Side-chain replacements in a nanobody against an anti-sigma factor antagonist

The target is an anti-sigma factor antagonist from Negativicutes, possibly a single domain of it.

Target sequence: MHYGDKKEKNGSALTLTLIGKLSVLEAKELSKVVDEELSDVNDLTLDLKELTYVSSAGLRVLLTAQNIMDDAGGTMKLLNVSPFIMDVLKLTGFNKFMNIEN

Starting nanobody, numbered sequentially rather than by an antibody scheme: EVQLVESGGGLVQPGGSLRLSCAASGFNAVIYRMYWVRQAPGKGLEWVSEINMRTGSSKYADSVEGRFTISRDNAKNTLYLQMNSLRPEDTAVYYCAKFNRILGLNLYYFESRGQGTLVTVSS

Here is the predicted structure of the unmutated complex.
């Protein structure tokens, strides 16, 4: 987790609050959290209210997390997605299968 | 570092059997979907089978269904392919792979695969 990010786990629910940029280094840290934390998670929430940028590396981690949750029979949702981040998700087509709740 | 190491290939007569293994390291395989793909000489990659490592739920290409069985051992972080009733057209280099999927777009993206193991089916 890089500076400002937050992890809140309650039973099988996990909320990750992402702040600032999800660039190459932040994506590696998030990937580690995903690999280490999702084996017992049914409900994953990513709070993007303070997320200002996402790189291609970051998008790949979001896709990986979505696939993991689908395979677990659980859910992933994105909260508070800014217009800029939403445009990125639309350009890549990720908005078509990710659950976005603003 | 993510590593996938295939083994168990060899030369076998038509009708024979082989069991392939894929040892995974550097990641927690149990939370991912894993794949066997193959490449026959001079051909492109062909999807063979996939397994949800968490549940064991599996799918097969039509060309191998009923003859091949994918399985896993999560304690060993290992994937298997049991190949029975082998035919000459099964001759290929077999790879285990970790893909990302974009299900809404029917796109697959190679994340990792091993060096492969050669299976030759010949009389």
């Amino acid at each position: 987790m890089h500076y400002g990010d937050k992890k809140e786990k309650n039973g099988s629910a996990l909320t990750l609050t992402l702040i600032g940029k999800l660039s190459v280094l932040e994506a590696k840290e998030l990937s580690k959290v995903v690999d280490e934390e999702l084996s017992d998670v049914n409900d994953l929430t990513l709070d993007l209210k303070e997320l200002t940028y996402v790189s291609s590396a970051g998008l790949r981690v979001l896709l990986t997390a979505q696939n993991i949750m689908d395979d677990a029979g659980g859910t992933m949702k994105l909260l508070n997605v800014s217009p800029f981040i939403m445009d990125v998700l639309k350009l890549t087509g990720f908005n078509k299968f990710m659950n976005i709740e603003n | 570092e993510v590593q996938l190491v295939e083994s168990g290939g060899g030369l076998v007569q038509p009708g024979g059997s082989l069991r392939l293994s894929c040892a995974a390291s550097g990641f927690n395989a149990v939370i991912y979907r894993m794949y066997w793909v193959r490449q026959a000489p001079g051909k492109g990659l062909e999807w063979v089978s996939e397994i949800n490592m968490r549940t064991g739920s599996s799918k097969y290409a039509d060309s191998v269904e009923g003859r091949f069985t994918i399985s896993r051992d999560n304690a060993k972080n290992t994937l298997y392919l049991q190949m029975n009733s082998l035919r000459p057209e099964d001759t290929a280099v077999y790879y285990c792979a970790k893909f990302n999927r974009i299900l809404g777009l029917n796109l697959y993206y190679f994340e990792s695969r091993g060096q492969g193991t050669l299976v030759t089916v010949s009389s």

All structures and binding outcomes here are computed, and none is measured.

Round 1 makes two replacements in the binder, Ile31Asp and Gly104Arg, and the variant's predicted binding falls far short of the starting design's. Ile31, in CDR1, rests against the target's Asp35, Ser39 and Ile68, while Gly104, in CDR3, has no steady contact. The variant has no reliable bound pose, so its contacts are unknown. An aspartate could plausibly repel Asp35, but the two replacements cannot be judged separately.

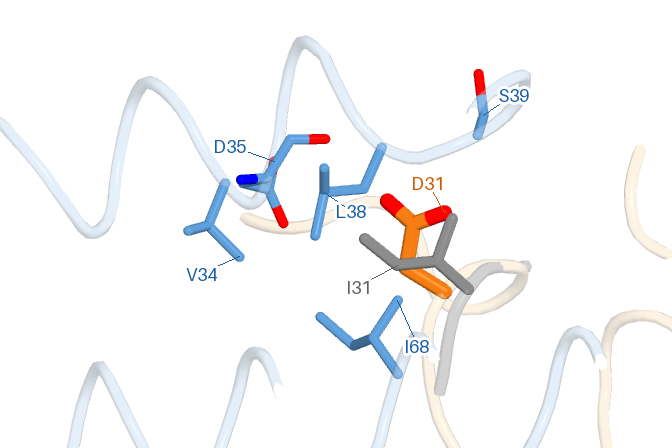
Ile31Asp laid onto the earlier pose near target Asp35, Ser39 and Ile68, with the old side chain gray, the new one orange and target residues blue. Throughout, dashed lines are the polar contacts of just the one model drawn; only those that persist from model to model count as bonds in the text.

In round 2, the affinity predicted for Tyr32Arg trails that of the starting design by a wide margin. This CDR1 tyrosine hydrogen bonds to the target's Asp35 and leans on Ile68. With arginine, no dependable complex emerges. Although acidic target residues lie nearby, a flexible, charged chain seems a poor substitute for a ring against Ile68.

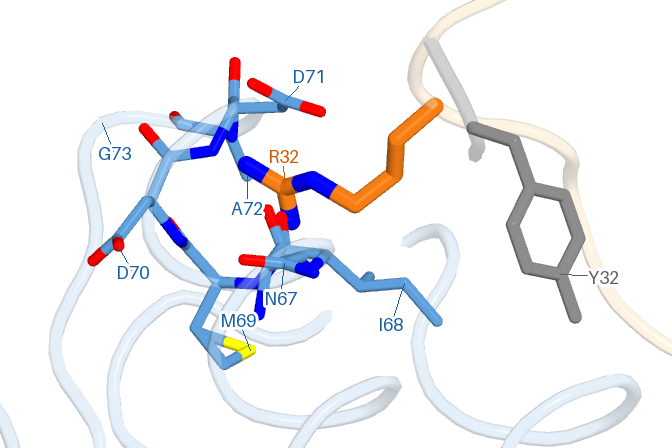
Tyr32Arg laid onto the earlier pose, with target Asn67, Ile68, Asp70 and Asp71.

Round 3 pairs Ile31Pro with Asn52Leu, which together are predicted to reduce affinity sharply. Asn52, in CDR2, hydrogen bonds to the backbone of the target's Asp71, something a leucine side chain cannot do. Proline may also distort CDR1 where Ile31 met the target. Either could explain why the variant's placement is uncertain.

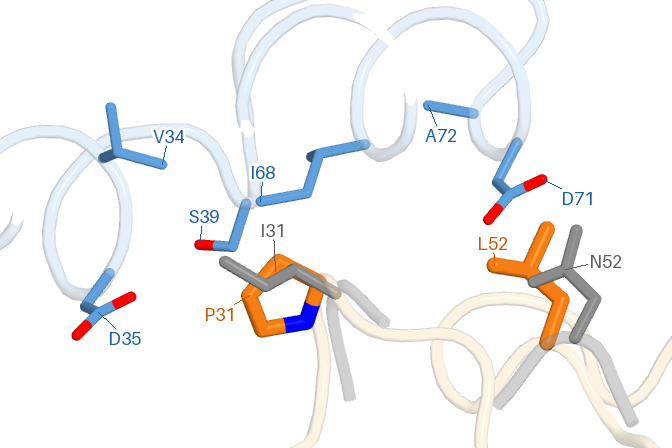
Ile31Pro and Asn52Leu, with target Asp35, Ser39, Ile68 and Asp71.

Round 4 tests Ile31Asn alone, and its computed binding places it far below the starting design. Asparagine is close to isoleucine in size but polar, and it yields no trustworthy pose. This suggests that the spot beside the target's Ile68 needs a hydrophobic side chain, and that even an uncharged polar group is costly.

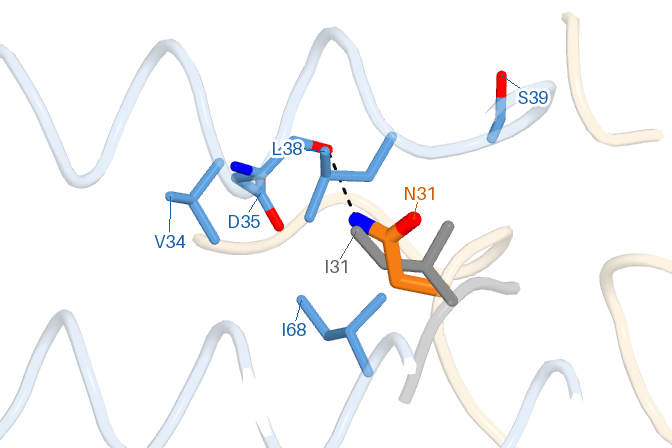
Ile31Asn, with target Asp35, Leu38, Ser39 and Ile68.

Swap in Arg54Ser for round 5, and the nanobody ends up a much weaker predicted binder. Arg54, in CDR2, hydrogen bonds to the backbone of the target's loop residue Ser39 and lies against both Ser39 and Ala72. Serine is probably too short to bridge them, and the variant finds no settled position.

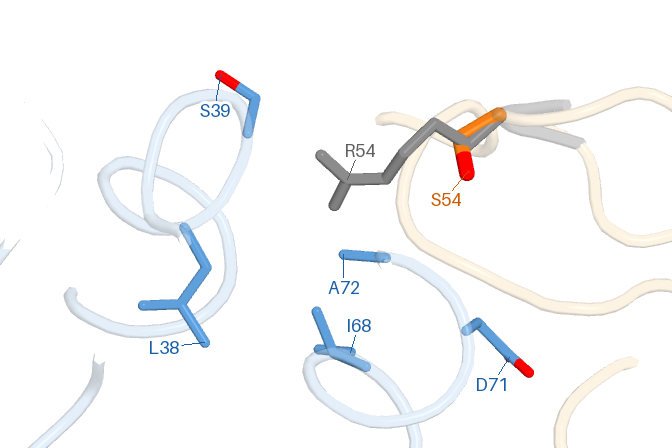
Arg54Ser laid onto the earlier pose, with target Ser39 and Ala72.

In round 6, Tyr32Gly leaves the binder's modelled hold on the target far looser. Glycine removes the whole side chain that met the target's Asp35 and Ile68, and no clear binding mode remains. Lost packing and a floppier CDR1 are both plausible causes.

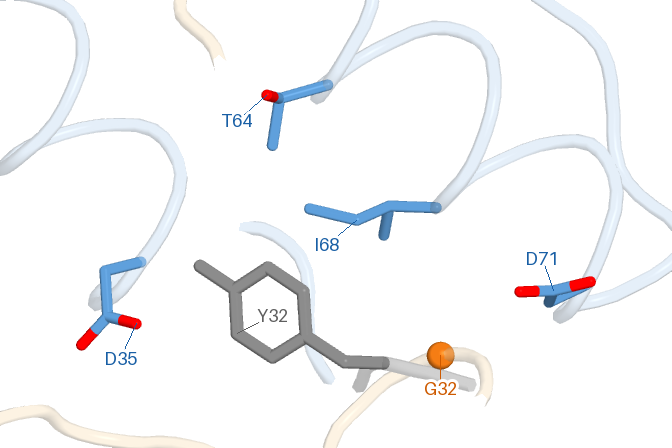
Tyr32Gly laid onto the earlier pose, with target Asp35 and Ile68.

Round 7 combines Tyr32Asn and Asn52Leu, and the variant greatly underperforms the starting design in predicted binding. It gives up both the ring on the target's Ile68 and the amide that bonds to the backbone of Asp71, and its pose is unresolved. Asn52Leu again comes with a partner, so its own cost is unknown.

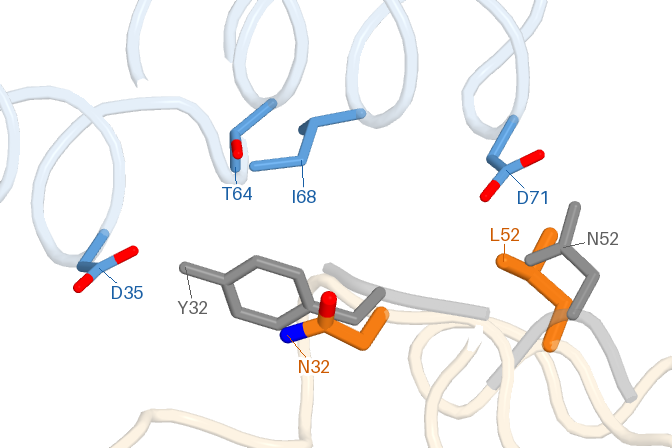
Tyr32Asn and Asn52Leu, with target Asp35, Ile68 and Asp71.

In round 8, the computed affinity conferred by Tyr32Lys with Asn100Thr lags far behind that of the starting design. Asn100, in CDR3, touches the target's Leu63 and Thr64 and hydrogen bonds to Thr64 and Asn67. The new contacts cannot be assigned. Lysine may share arginine's drawbacks at position 32, though the threonine could contribute too. No replacement has been kept to this point.

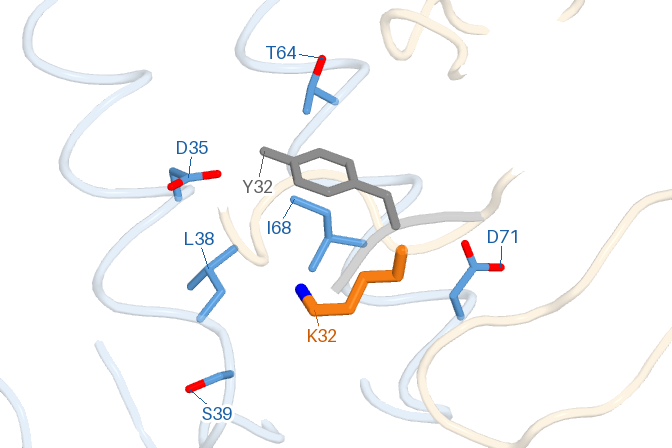
Tyr32Lys laid onto the earlier pose, with target Asp35, Ile68 and Asp71.

Round 9 tries Tyr32His, which is predicted to enhance affinity. Histidine keeps the contact with the target's Ile68 but drops the hydrogen bond to Asp35, and the binder's Asn100 also loses its bond to Asn67. A flat ring against Ile68 therefore appears to matter more than the tyrosine's hydrogen bond, although the contacts do not explain the gain itself. This variant becomes the best design so far.

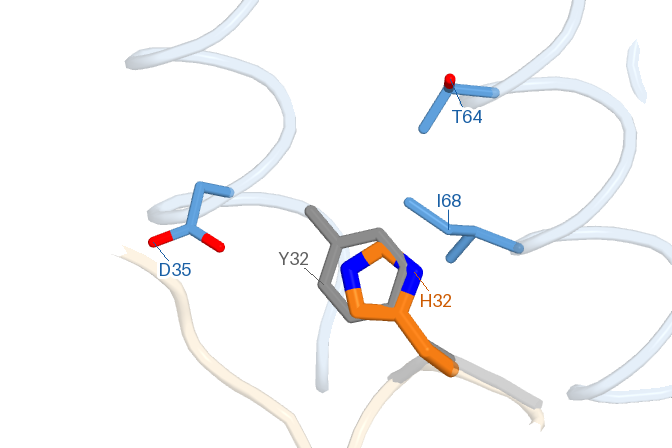
Tyr32His, with target Asp35, Thr64 and Ile68.

Round 10 adds Asn28Arg, and the prediction puts its binding far below the best design so far. Asn28, in CDR1, hydrogen bonds through its backbone to the target's Asp35. Arginine could in principle keep that bond, yet it gives no credible pose. Perhaps the compact asparagine supports a loop shape that longer side chains do not.

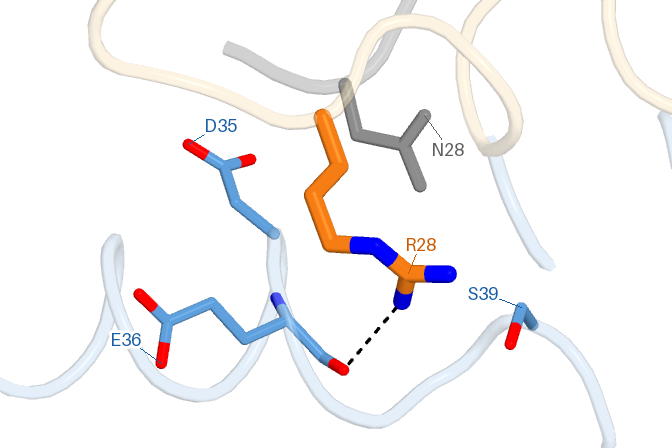
Asn28Arg, with target Asp35, Glu36 and Ser39.

With Arg33Thr and Phe99Gln in round 11, the nanobody is expected to bind much more weakly than the best design so far. Arg33, in CDR1, forms a salt bridge with the target's Asp71, whereas Phe99, in CDR3, only grazes Asn67. The variant cannot be placed reliably. The lost charge pair is the obvious suspect, but Phe99 might support the binder's own structure.

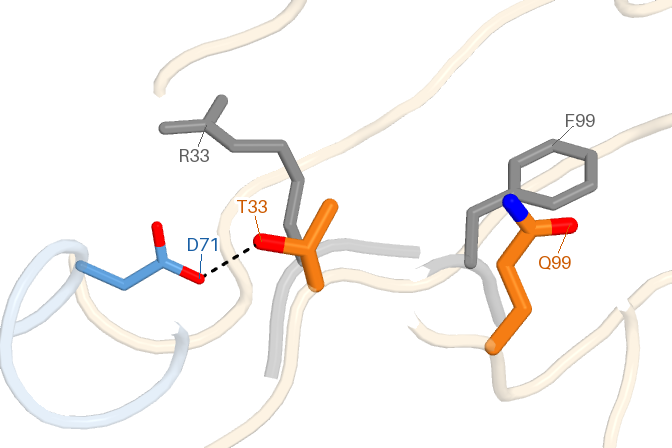
Arg33Thr and Phe99Gln, with target Asp71.

In round 12, Arg54Leu greatly loosens the predicted grip relative to the best design so far. Leucine could conceivably cover the target's Ala72 as arginine does, but its side chain offers no hydrogen bond to the backbone of Ser39. No convincing complex results, suggesting that hydrophobic bulk is not enough here.

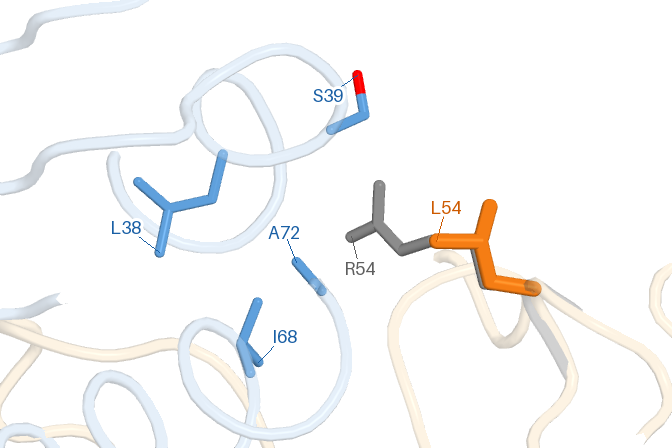
Arg54Leu laid onto the earlier pose, with target Ser39 and Ala72.

The Arg101Leu variant of round 13 falls far behind the best design so far in modelled binding. Arg101, in CDR3, lies along the target's Asn67, shares hydrogen bonds with it involving each residue's backbone, and forms a salt bridge with Asp71. Leucine leaves the pose undetermined, probably because it lacks the charge and side-chain donors that this network uses.

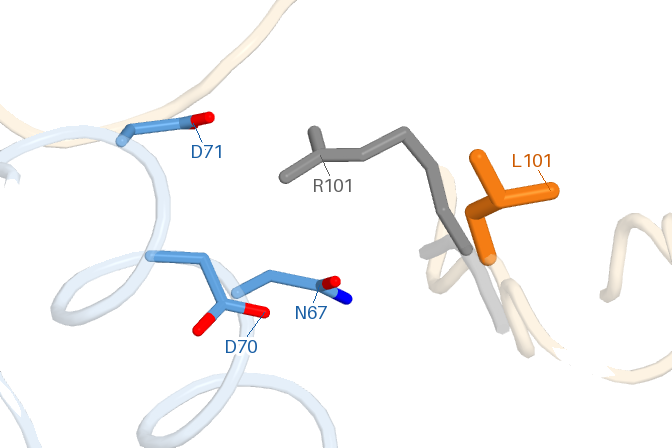
Arg101Leu, with target Asn67, Asp70 and Asp71.

In round 14, the affinity predicted for Asn100Leu far exceeds that of the best design so far. Asparagine touches the target's Leu63 and hydrogen bonds to Thr64. Leucine gives up that bond and nestles against Arg60, Leu63 and Thr64, while the binder's Tyr109 loses contact with Leu63. Arginine and threonine both have nonpolar portions, so this helical surface probably suits a hydrophobic partner better than an amide. Leu100 is carried forward with His32.

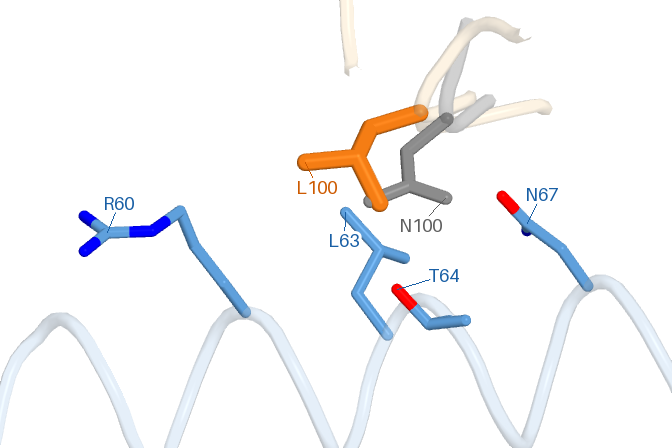
Asn100Leu, with target Arg60, Leu63, Thr64 and Asn67.

Round 15 introduces Asn28Glu, which is predicted to cut affinity steeply. In the best design so far, Asn28 sits against the target's Asp35 and hydrogen bonds with it, both through its own backbone and to that of Asp35. Glutamate gives no well-defined pose. Repulsion from Asp35 and Glu36 may contribute, but arginine also fares badly here, so losing asparagine's particular fit is the simpler inference.

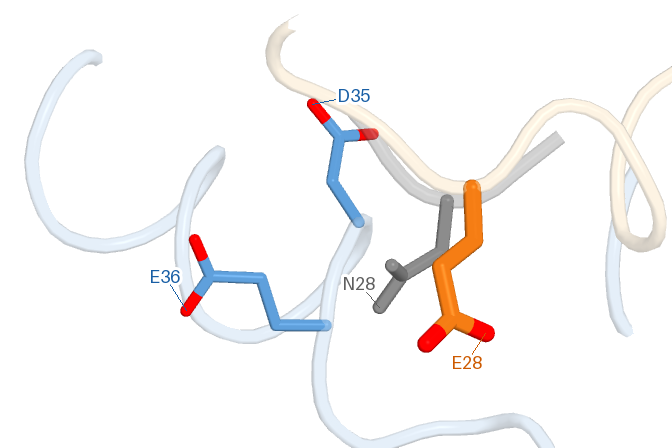
Asn28Glu, with target Asp35 and Glu36.

Round 16 brings Ile31Leu and Glu111Asp, whose computed binding places the pair above the best design so far. Leu31 retains the contacts with the target's Asp35, Ser39 and Ile68 and also reaches Leu38. In CDR3, position 111 trades a hydrogen bond to the target's Thr64 for a salt bridge with Arg60. Fuller packing, the new charge pair or both could be responsible, and both replacements are kept.

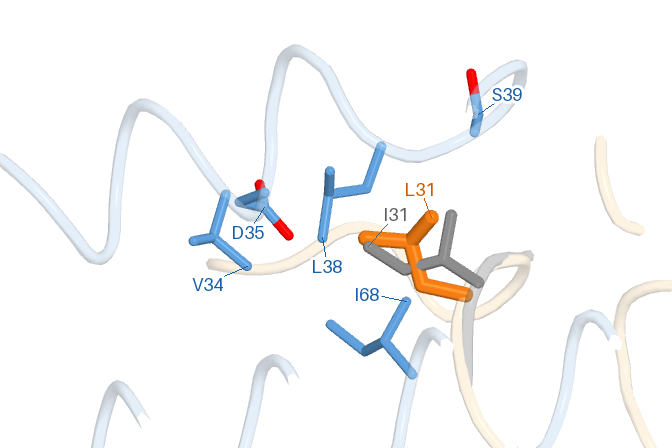
Ile31Leu, with target Asp35, Leu38, Ser39 and Ile68.

Put in Arg54Tyr for round 17, and predicted binding ends up much weaker than in the best design so far. Arginine's bond to the backbone of the target's Ser39 and its contact with Ala72 give way to an uncertain pose. Tyrosine can donate a hydrogen bond, but its rigid ring presumably cannot follow arginine's path. Arg54 stays.

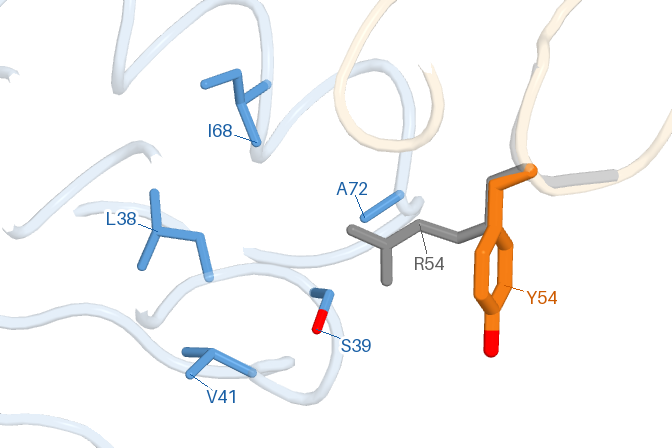
Arg54Tyr laid onto the earlier pose, with target Ser39, Val41 and Ala72.

The best design overall is that of round 16, carrying Ile31Leu, Tyr32His, Asn100Leu and Glu111Asp. Its interface is modelled with confidence, and its predicted binding is far better than that of the starting design.

Final sequence: EVQLVESGGGLVQPGGSLRLSCAASGFNAVLHRMYWVRQAPGKGLEWVSEINMRTGSSKYADSVEGRFTISRDNAKNTLYLQMNSLRPEDTAVYYCAKFLRILGLNLYYFDSRGQGTLVTVSS

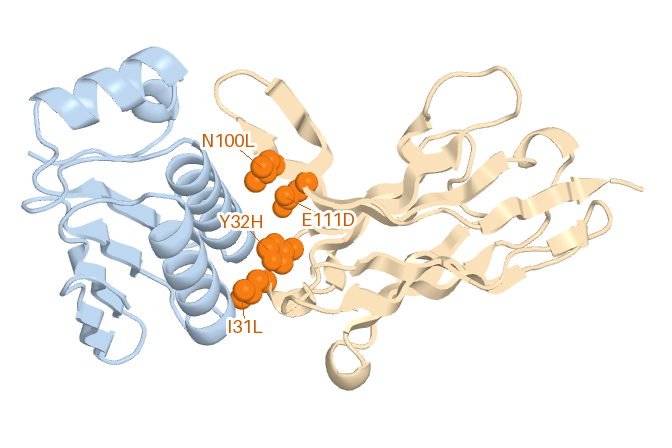
The whole final complex, with the target pale blue, the binder pale orange and the side chains that differ from the start as orange spheres.

Against this target, the predictions favor hydrophobic packing at two binder positions. Leucine at 100 covers the target's Arg60, Leu63 and Thr64 and gives the clearest gain, while leucine or isoleucine at 31 fits beside Ser39 and Ile68. Position 32 does best with a ring against Ile68, with histidine ahead of tyrosine. The binder's Ile102 also rests on Leu63 and Phe97, though no round tests it.

Around that packing, the predictions favor specific polar partners: Asn28 at the target's Asp35, Arg54 at the backbone of Ser39, and Arg101 at Asn67 and Asp71. The binder's Arg33 and Asn52 also engage Asp71, and its Asp111 pairs with Arg60, but these three are changed only alongside other positions. The replacements to avoid, by these predictions, are polar side chains at 31, glycine or long basic ones at 32, long charged ones of either sign at 28, and those that remove the arginine at 54 or 101.